Side-chain replacements in a minibinder against an Ig-like domain

A phenylalanine on a β-strand, with a tyrosine beside it, formed the aromatic centre of the site. The target was an Ig-like domain-containing protein from Microgastrinae, possibly a single domain of it, and the binder was a 93-residue helical minibinder. All structures were computer models, and every effect on binding was predicted from them rather than measured.

Target sequence: MITAPVITDFVGSMLVSQDSTVVLPCLAQGEPKPKIIWQSFNGTITHKMNPRYEILSNGDLLISSLKWEDMGGYICIARSKLGEDRQSTFIYPVQNSRLT

Starting binder: SLEDQIADTERRIMAEVNVLARIFERDGKHGTPFNKNVELYEDGKESKKIRKDAKKLIKFHEKKIAEIQPEIDASIGRIDSLFDELEALRAQQ

This is the structural model for those sequences.
Amino acid sequence: MITAPVITDFVGSMLVSQDSTVVLPCLAQGEPKPKIIWQSFNGTITHKMNPRYEILSNGDLLISSLKWEDMGGYICIARSKLGEDRQSTFIYPVQNSRLT
Amino acid sequence: SLEDQIADTERRIMAEVNVLARIFERDGKHGTPFNKNVELYEDGKESKKIRKDAKKLIKFHEKKIAEIQPEIDASIGRIDSLFDELEALRAQQ
């Protein structure tokens, strides 16, 4: 059975400590199995362009050593020949002293 | 109670973070077309009409992106103020 991509697991907004590592989930269903692409305002995210960013084998986006400059929206795109689905996660980095 | 005030402030922080998230979604809606039209304008292979149309869209989206920054700054300020309030409440514990 051929079905269009649907993202079934993602997070809307997150408050995250600066200097920590965060994982943004993106689970998609579809036949054929969708490919996962992540984008920010600066375009498609790749580890080569920014070593702190890594797309894991399951499609999740890992951001290490979180900085204030990482604040923003991150779009997960699940894409196949049948179309695409999109969901975004917003990250707000918070100084450790402000979290308890 | 104090615990209720803390929880309420935490909820207000998340609500404001979600407001900021929606502002960033609008930024992305203009940023992507901005970048695509810059590519079309700078590509010497495209017709004169295509490059002229791309230049108009570059200016339109550039203006929209610049208009969003004050809203982002104001939202960050409100989040900072809510964290100040939260810290003051927690200091009473």

On the binder's first helix, Val17, Leu20, Ala21 and Phe24 gathered around that phenylalanine, target Phe90, while Met14 and Asn18 met target Ser13. On the second helix, Ile76, Ile79 and Phe83 covered a patch including target Trp68, Tyr92 and Val94, and Asp80, Asp84 and Glu87 formed salt bridges with target Arg98. Each trial was built on and compared with the parent, the best design up to that point.

Trial 1 made the replacement T32V in the first helix and was computed to be neutral. Binder Thr32 had lacked a steady contact, whereas valine made a backbone-to-backbone hydrogen bond with target Phe41, and binder Asn35 gained a hydrogen bond to target Asn42. These additions along the target's loop brought no clear benefit, so the parent stayed.

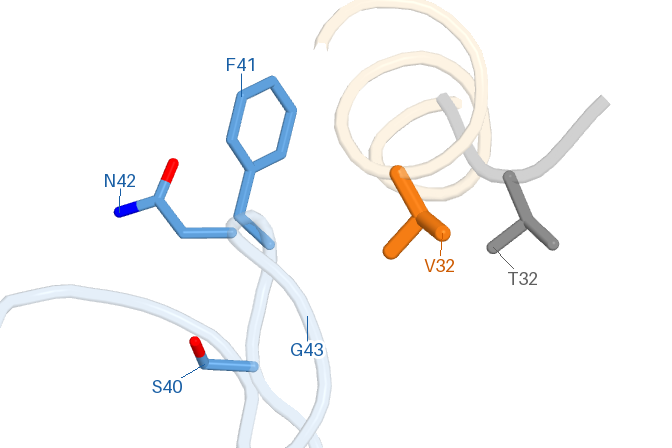
T32V near target Phe41 and Asn42, with the old side chain gray, the new one orange and target residues blue. The close-ups each come from a single predicted structure, whose polar contacts are dashed; only those that persist from model to model count as bonds in the text.

Trial 2 combined F24Y, G31I, I79W and F83N, which were predicted to destabilize the complex greatly. Binder Phe24 had rested on target Met71, Gly72 and Phe90, Ile79 on target Tyr92, and Phe83 on target Val94 and Arg98. The variant could not be placed reliably. Crowding or the loss of a nonpolar ring were plausible causes.

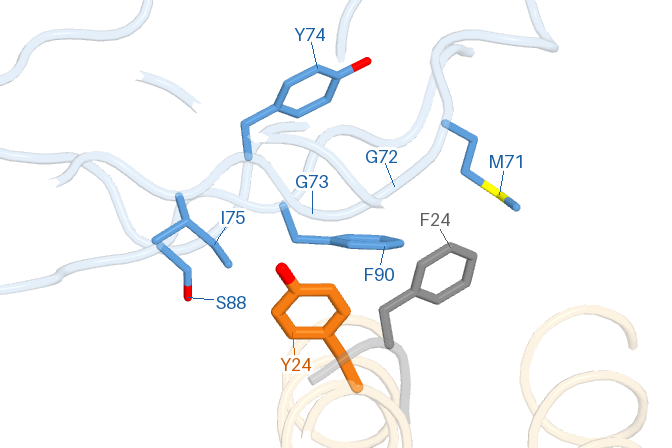
F24Y laid onto the parent's pose, beside target Met71, Gly72 and Phe90.

In trial 3, V17A, L20F, A21V and E87M were expected to reduce affinity sharply. The first three reshaped the surface covering target Phe90, and methionine removed the charge that binder Glu87 had paired with target Arg98. No dependable binding geometry emerged, so a poorer fit over the ring was only an inference.

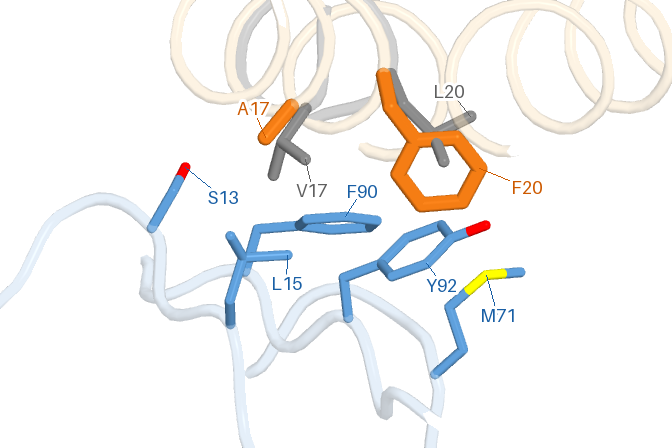
L20F and V17A laid onto the parent's pose, near target Leu15, Phe90 and Tyr92.

Trial 4 introduced F24A, F83Q, D84W and E87W and was far inferior by the score. The binder gave up its aromatic rings against target Phe90 and Val94, while bulky, uncharged tryptophans displaced acidic partners of target Arg98. With the new arrangement unresolved, these possible costs could not be separated.

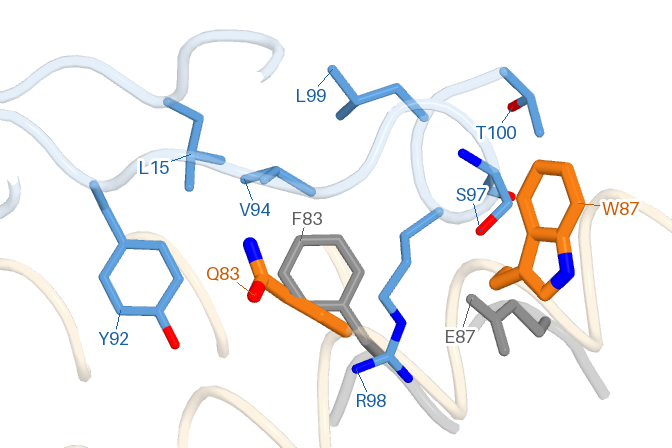
F83Q and E87W overlaid on the parent's pose, by target Val94 and Arg98.

M14L, F24L, I76L and D80E, in trial 5, were computed to be highly unfavorable, and the binder found no convincing position. Each replacement preserved nonpolar or acidic character, which suggested that shape and reach also mattered. Leucine lacks the flat face that binder Phe24 had offered target Phe90, and glutamate is longer than the aspartate that had engaged target Arg98.

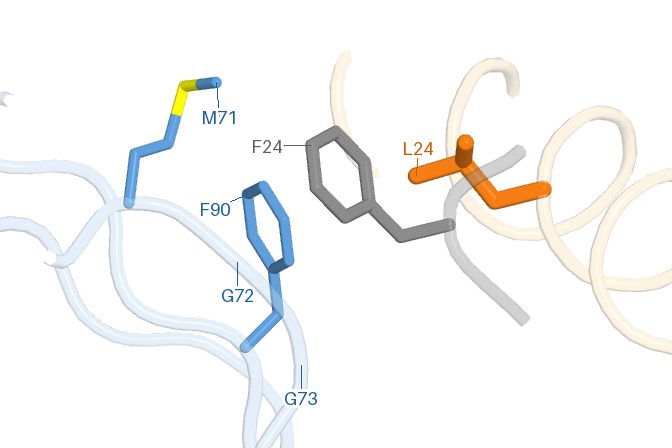
F24L laid onto the parent's pose, with target Met71, Gly72 and Phe90.

Trial 6 carried A21I, F24N, F83H and R90E and was predicted to destabilize the complex severely. Binder Ala21, which had lain against target Phe90, became bulkier, both phenylalanines became more polar, and the residue beside target Thr100 reversed its charge. Disrupted nonpolar packing seemed likely, although the model was too uncertain to show new contacts.

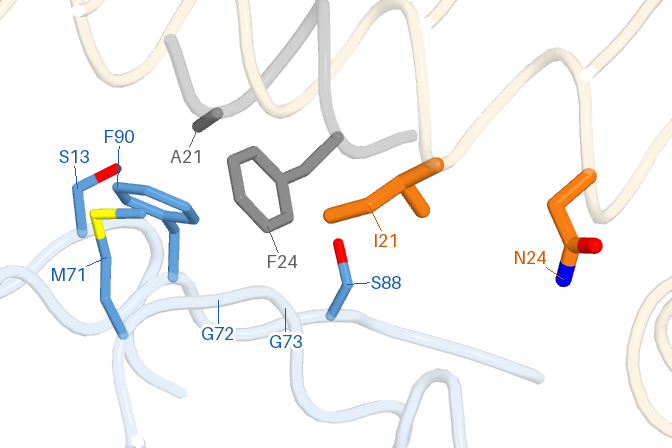
F24N and A21I overlaid on the parent's pose, near target Ser13, Met71 and Phe90.

Trial 7 tested D27Q in the first helix, a replacement expected to enhance affinity. Binder Asp27 had leaned on target Phe41. The glutamine held no steady contact, but binder Phe24 and Glu25 now met that ring, and binder Thr32 hydrogen-bonded to the backbone of target Asn42. Removing a charge beside the aromatic ring may have let the loop settle against the helix. This design became the parent.

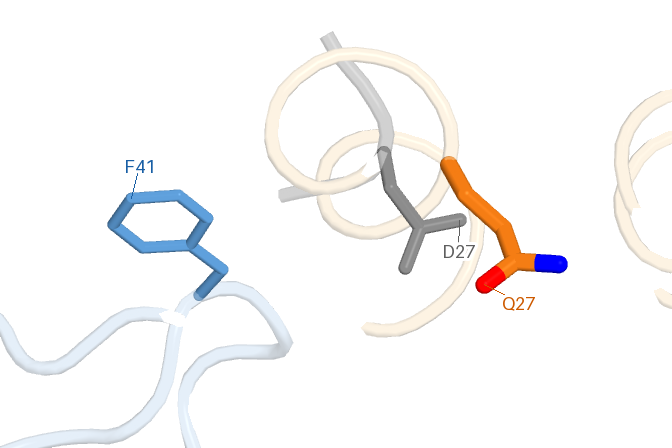
D27Q beside target Phe41.

In trial 8, M14V, V17A, N35H and F83Y proved inferior by the score. Binder Val14 only grazed target Leu15, where methionine had packed, and Ala17 touched that leucine instead of target Phe90 and Tyr92. Binder Tyr83 kept the phenylalanine's contacts, and His35 hydrogen-bonded to target Asn42 as binder Thr32 lost its bond there. Thinner nonpolar coverage may have outweighed the new loop contact.

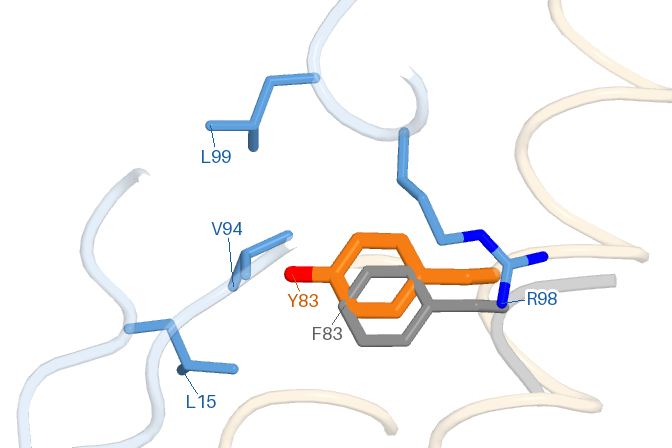
F83Y among target Leu15, Val94 and Arg98.

Trial 9 brought together T32V, H61N, D84N and Q92R, which were predicted to stabilize the complex. Binder Val32 kept the backbone-to-backbone bond with target Asn42 and traded threonine's side-chain hydrogen bond for packing, while binder Asn35 came to rest on target Thr44. Binder Asn84 hydrogen-bonded to target Arg98 in place of a salt bridge, and positions 61 and 92 had no steady target contact before or after. No single replacement could be credited, especially as T32V alone had been neutral in the starting design. All four passed into the new parent.

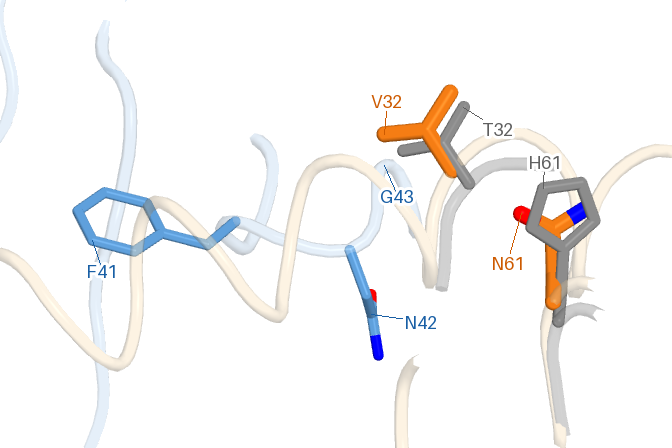
T32V and H61N, with target Phe41, Asn42 and Gly43.

Trial 10, V17I, left the expected affinity about where it was. The larger side chain stayed on target Phe90 and Tyr92 and also reached target Leu15, but binder Ile13 lost its contact with that leucine. One contact may simply have substituted for the other, and valine was retained.

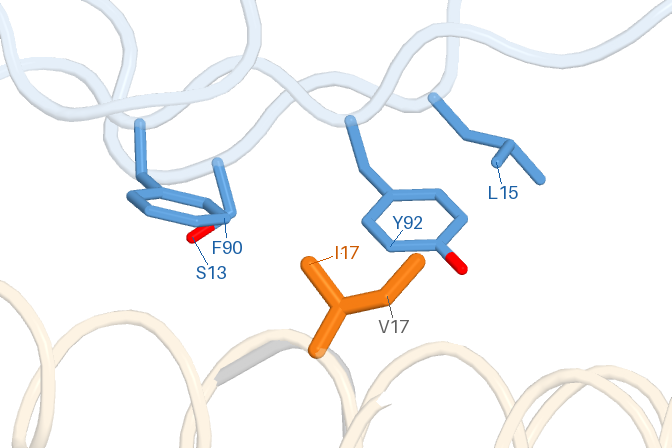
V17I facing target Leu15, Phe90 and Tyr92.

For trial 11, V17I, L20R, E25Q and D80A were computed to be strongly unfavorable, leaving no trustworthy placement. Arginine put a charge where binder Leu20 had covered target Phe90 and Tyr92, and alanine could not sustain the salt bridge from binder Asp80 to target Arg98. Since V17I alone had been tolerated, the other replacements or their combination probably carried the cost.

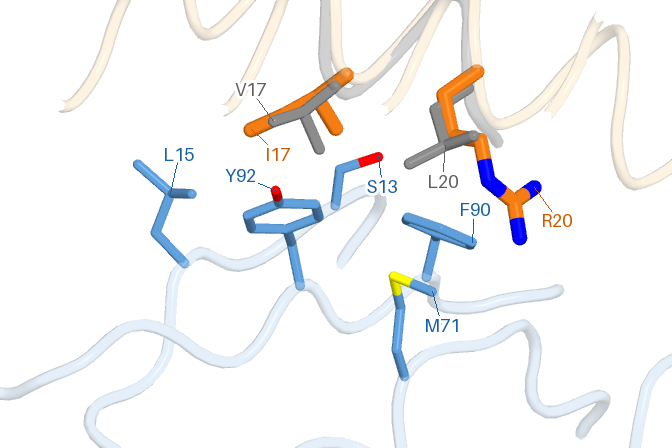
L20R and V17I laid onto the parent's pose, over target Phe90 and Tyr92.

Trial 12 made L20A and was about level with the parent by the score. Alanine still touched target Phe90 but no longer reached Tyr92. Binder Val17 took over from Ile13 on target Leu15, and binder Asn35 left target Thr44. The leucine's full bulk therefore appeared dispensable, though the replacement was not adopted.

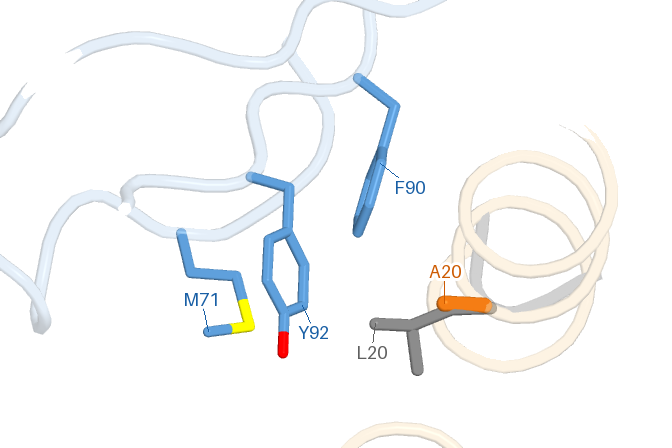
L20A near target Met71, Phe90 and Tyr92.

I65M, in trial 13, was predicted to leave the stability of the complex essentially unchanged. Neither side chain at this second-helix position held a steady target contact. Binder Val32 lost its backbone hydrogen bond with target Asn42, an indirect change that the contacts did not explain. The parent was kept.

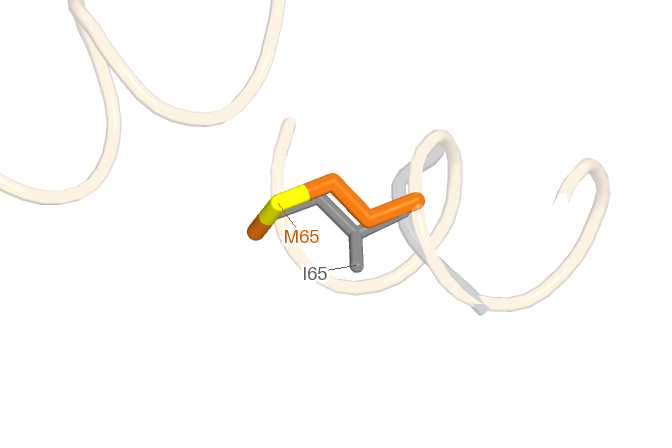
I65M on the binder, with no target residue close enough to be drawn.

Trial 14 reversed a charge with E25K and was computed to make little difference. Lysine lay against target Phe41 as glutamate had, although binder Asn35 slipped off target Thr44. The contact with the ring probably relied on the methylene groups common to both side chains. Glutamate stayed in the parent.

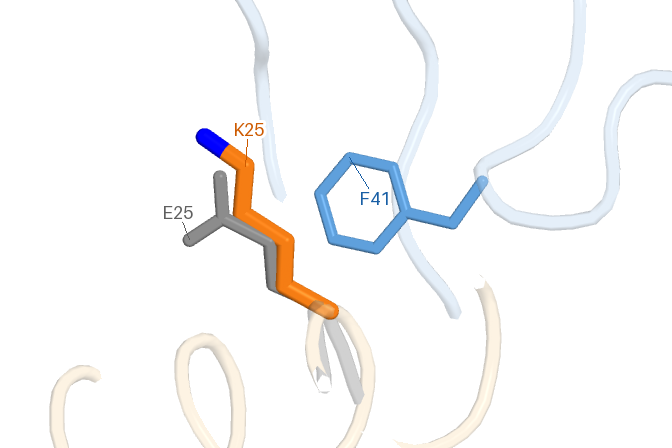
E25K next to target Phe41.

Trial 15 applied N18Q, A21L, E25D and I79Y, together expected to reduce affinity greatly. In the parent, binder Asn18 had hydrogen-bonded to target Ser13, while Ala21, Glu25 and Ile79 had met target Phe90, Phe41 and Tyr92 respectively. All but position 25 grew larger, which may have held the helices off the strands, but no reliable model of the complex was obtained.

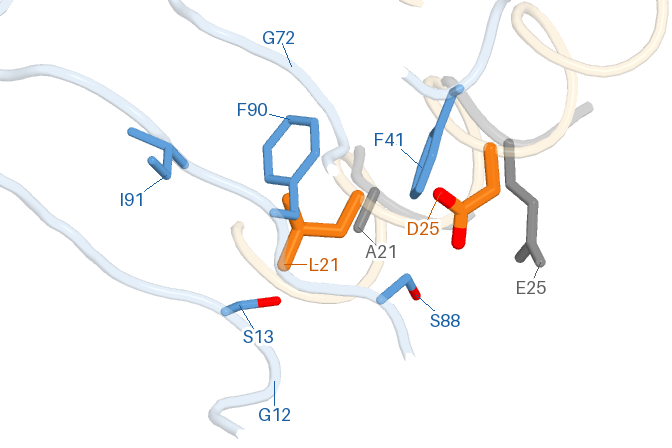
A21L and E25D overlaid on the parent's pose, with target Ser13, Phe41 and Phe90.

With N35Q, I79K, D80E and F83M, trial 16 was far inferior by the score, and its binding mode was undetermined. Lysine brought a charge to the spot where binder Ile79 had covered target Tyr92. The other replacements lengthened polar partners of target Asn42 and Arg98 and removed the ring over target Leu15 and Val94. Any of these could have contributed.

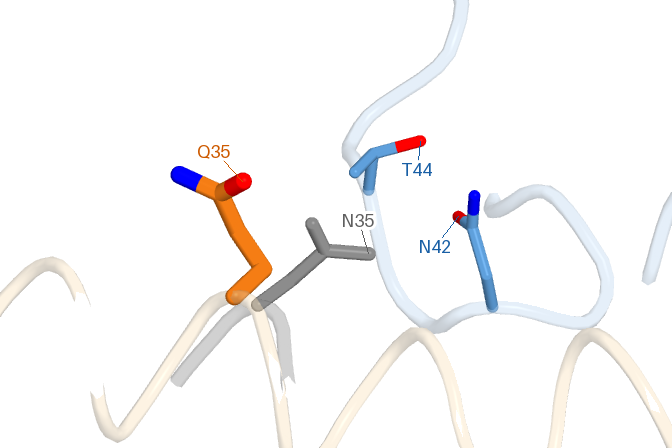
N35Q laid onto the parent's pose, beside target Asn42 and Thr44.

In trial 17, K29V, I76K, F83Q and R90Y were predicted to destabilize the complex substantially. Binder Lys76 kept target Met71 but lost Trp68. Binder Gln83 left target Leu15, Val94 and Arg98 to touch Trp68 and hydrogen-bond to Tyr92, suggesting that the binder had shifted. Binder Val29 and Tyr90 had no steady partners, and hydrogen bonds to target Asn42 and Arg98 disappeared, so the disturbance spanned both helices.

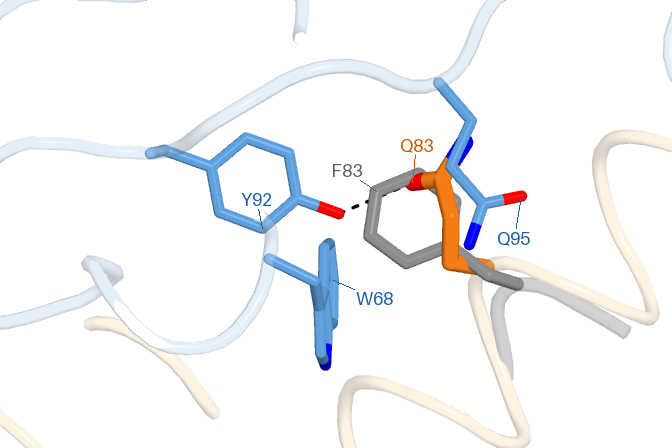
F83Q with the old binder laid onto the new pose, near target Trp68, Tyr92 and Gln95.

Trial 18 comprised V17Q, A21T, V32T and I76F and was computed to be very unfavorable. Polar groups entered the binder surface that had covered target Phe90, a larger ring replaced the isoleucine on target Trp68 and Met71, and position 32 reverted to threonine. Burying polar atoms without partners may have been costly, though the variant's placement was too doubtful to confirm this.

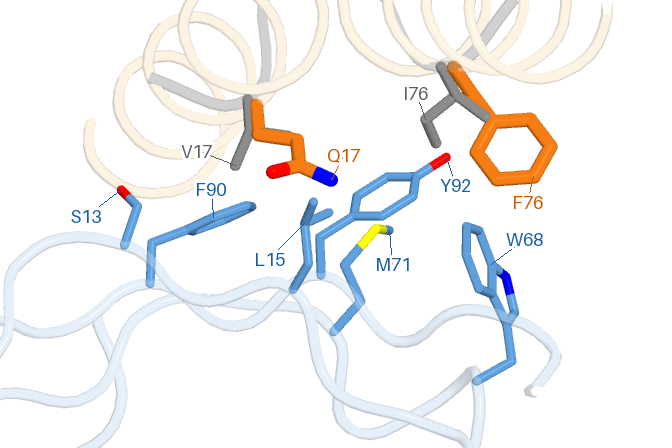
I76F and V17Q overlaid on the parent's pose, with target Trp68, Met71, Phe90 and Tyr92.

M14N, V32F, F83L and R90Y made up trial 19, which was expected to reduce affinity by a large margin. Binder Asn14 only brushed target Leu15, Phe32 lost hold of target Asn42, Leu83 retained only target Arg98, and Tyr90 made no steady contact. Packing on target Phe41 and Thr44 also fell away. New packing by binder Val17 on target Leu15 and binder Glu87 on target Arg98 apparently could not compensate.

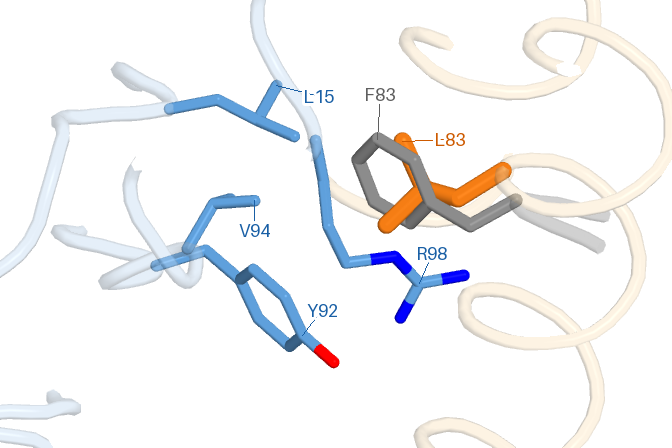
F83L among target Leu15, Tyr92, Val94 and Arg98.

The best design overall came from trial 9. It carried D27Q, T32V, H61N, D84N and Q92R, was superior to the start by the score, and had a confidently predicted interface.

Final binder: SLEDQIADTERRIMAEVNVLARIFERQGKHGVPFNKNVELYEDGKESKKIRKDAKKLIKFNEKKIAEIQPEIDASIGRIDSLFNELEALRARQ

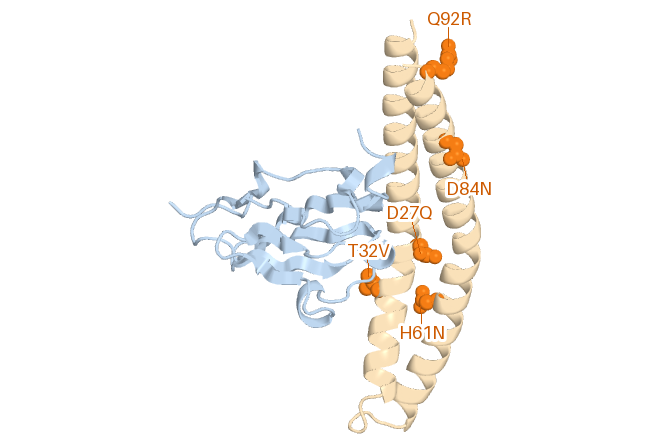
The final complex, with the target pale blue, the binder pale orange and the side chains that differ from the start as orange spheres.

The predictions favored a closely fitted nonpolar surface over the target's strands. On the first helix, this meant binder Met14 on target Leu15, valine or isoleucine at 17, leucine or alanine at 20, a small Ala21 against target Phe90, and Phe24 spanning target Phe41, Met71 and Phe90. On the second, it meant Ile76 on target Trp68 and Met71, Ile79 on target Tyr92, and Phe83 on target Leu15 and Val94. Of these positions, only 17 and 20 were varied alone, so the other preferences were inferred from combined replacements.

Around that core, the favored design met target Arg98 with acidic Asp80 and Glu87 and with hydrogen bonds from Asn84 and Arg90. Binder Asn18 bonded to target Ser13, and binder Val32 and Asn35 lay along the loop bearing target Asn42. Near target Phe41, neutral glutamine was preferred to aspartate at binder position 27, while position 25 accepted a long side chain of either charge. The predictions argued against combinations that put charged or polar groups into the nonpolar core, enlarged binder positions 21 or 79, or removed the rings at 24 and 83.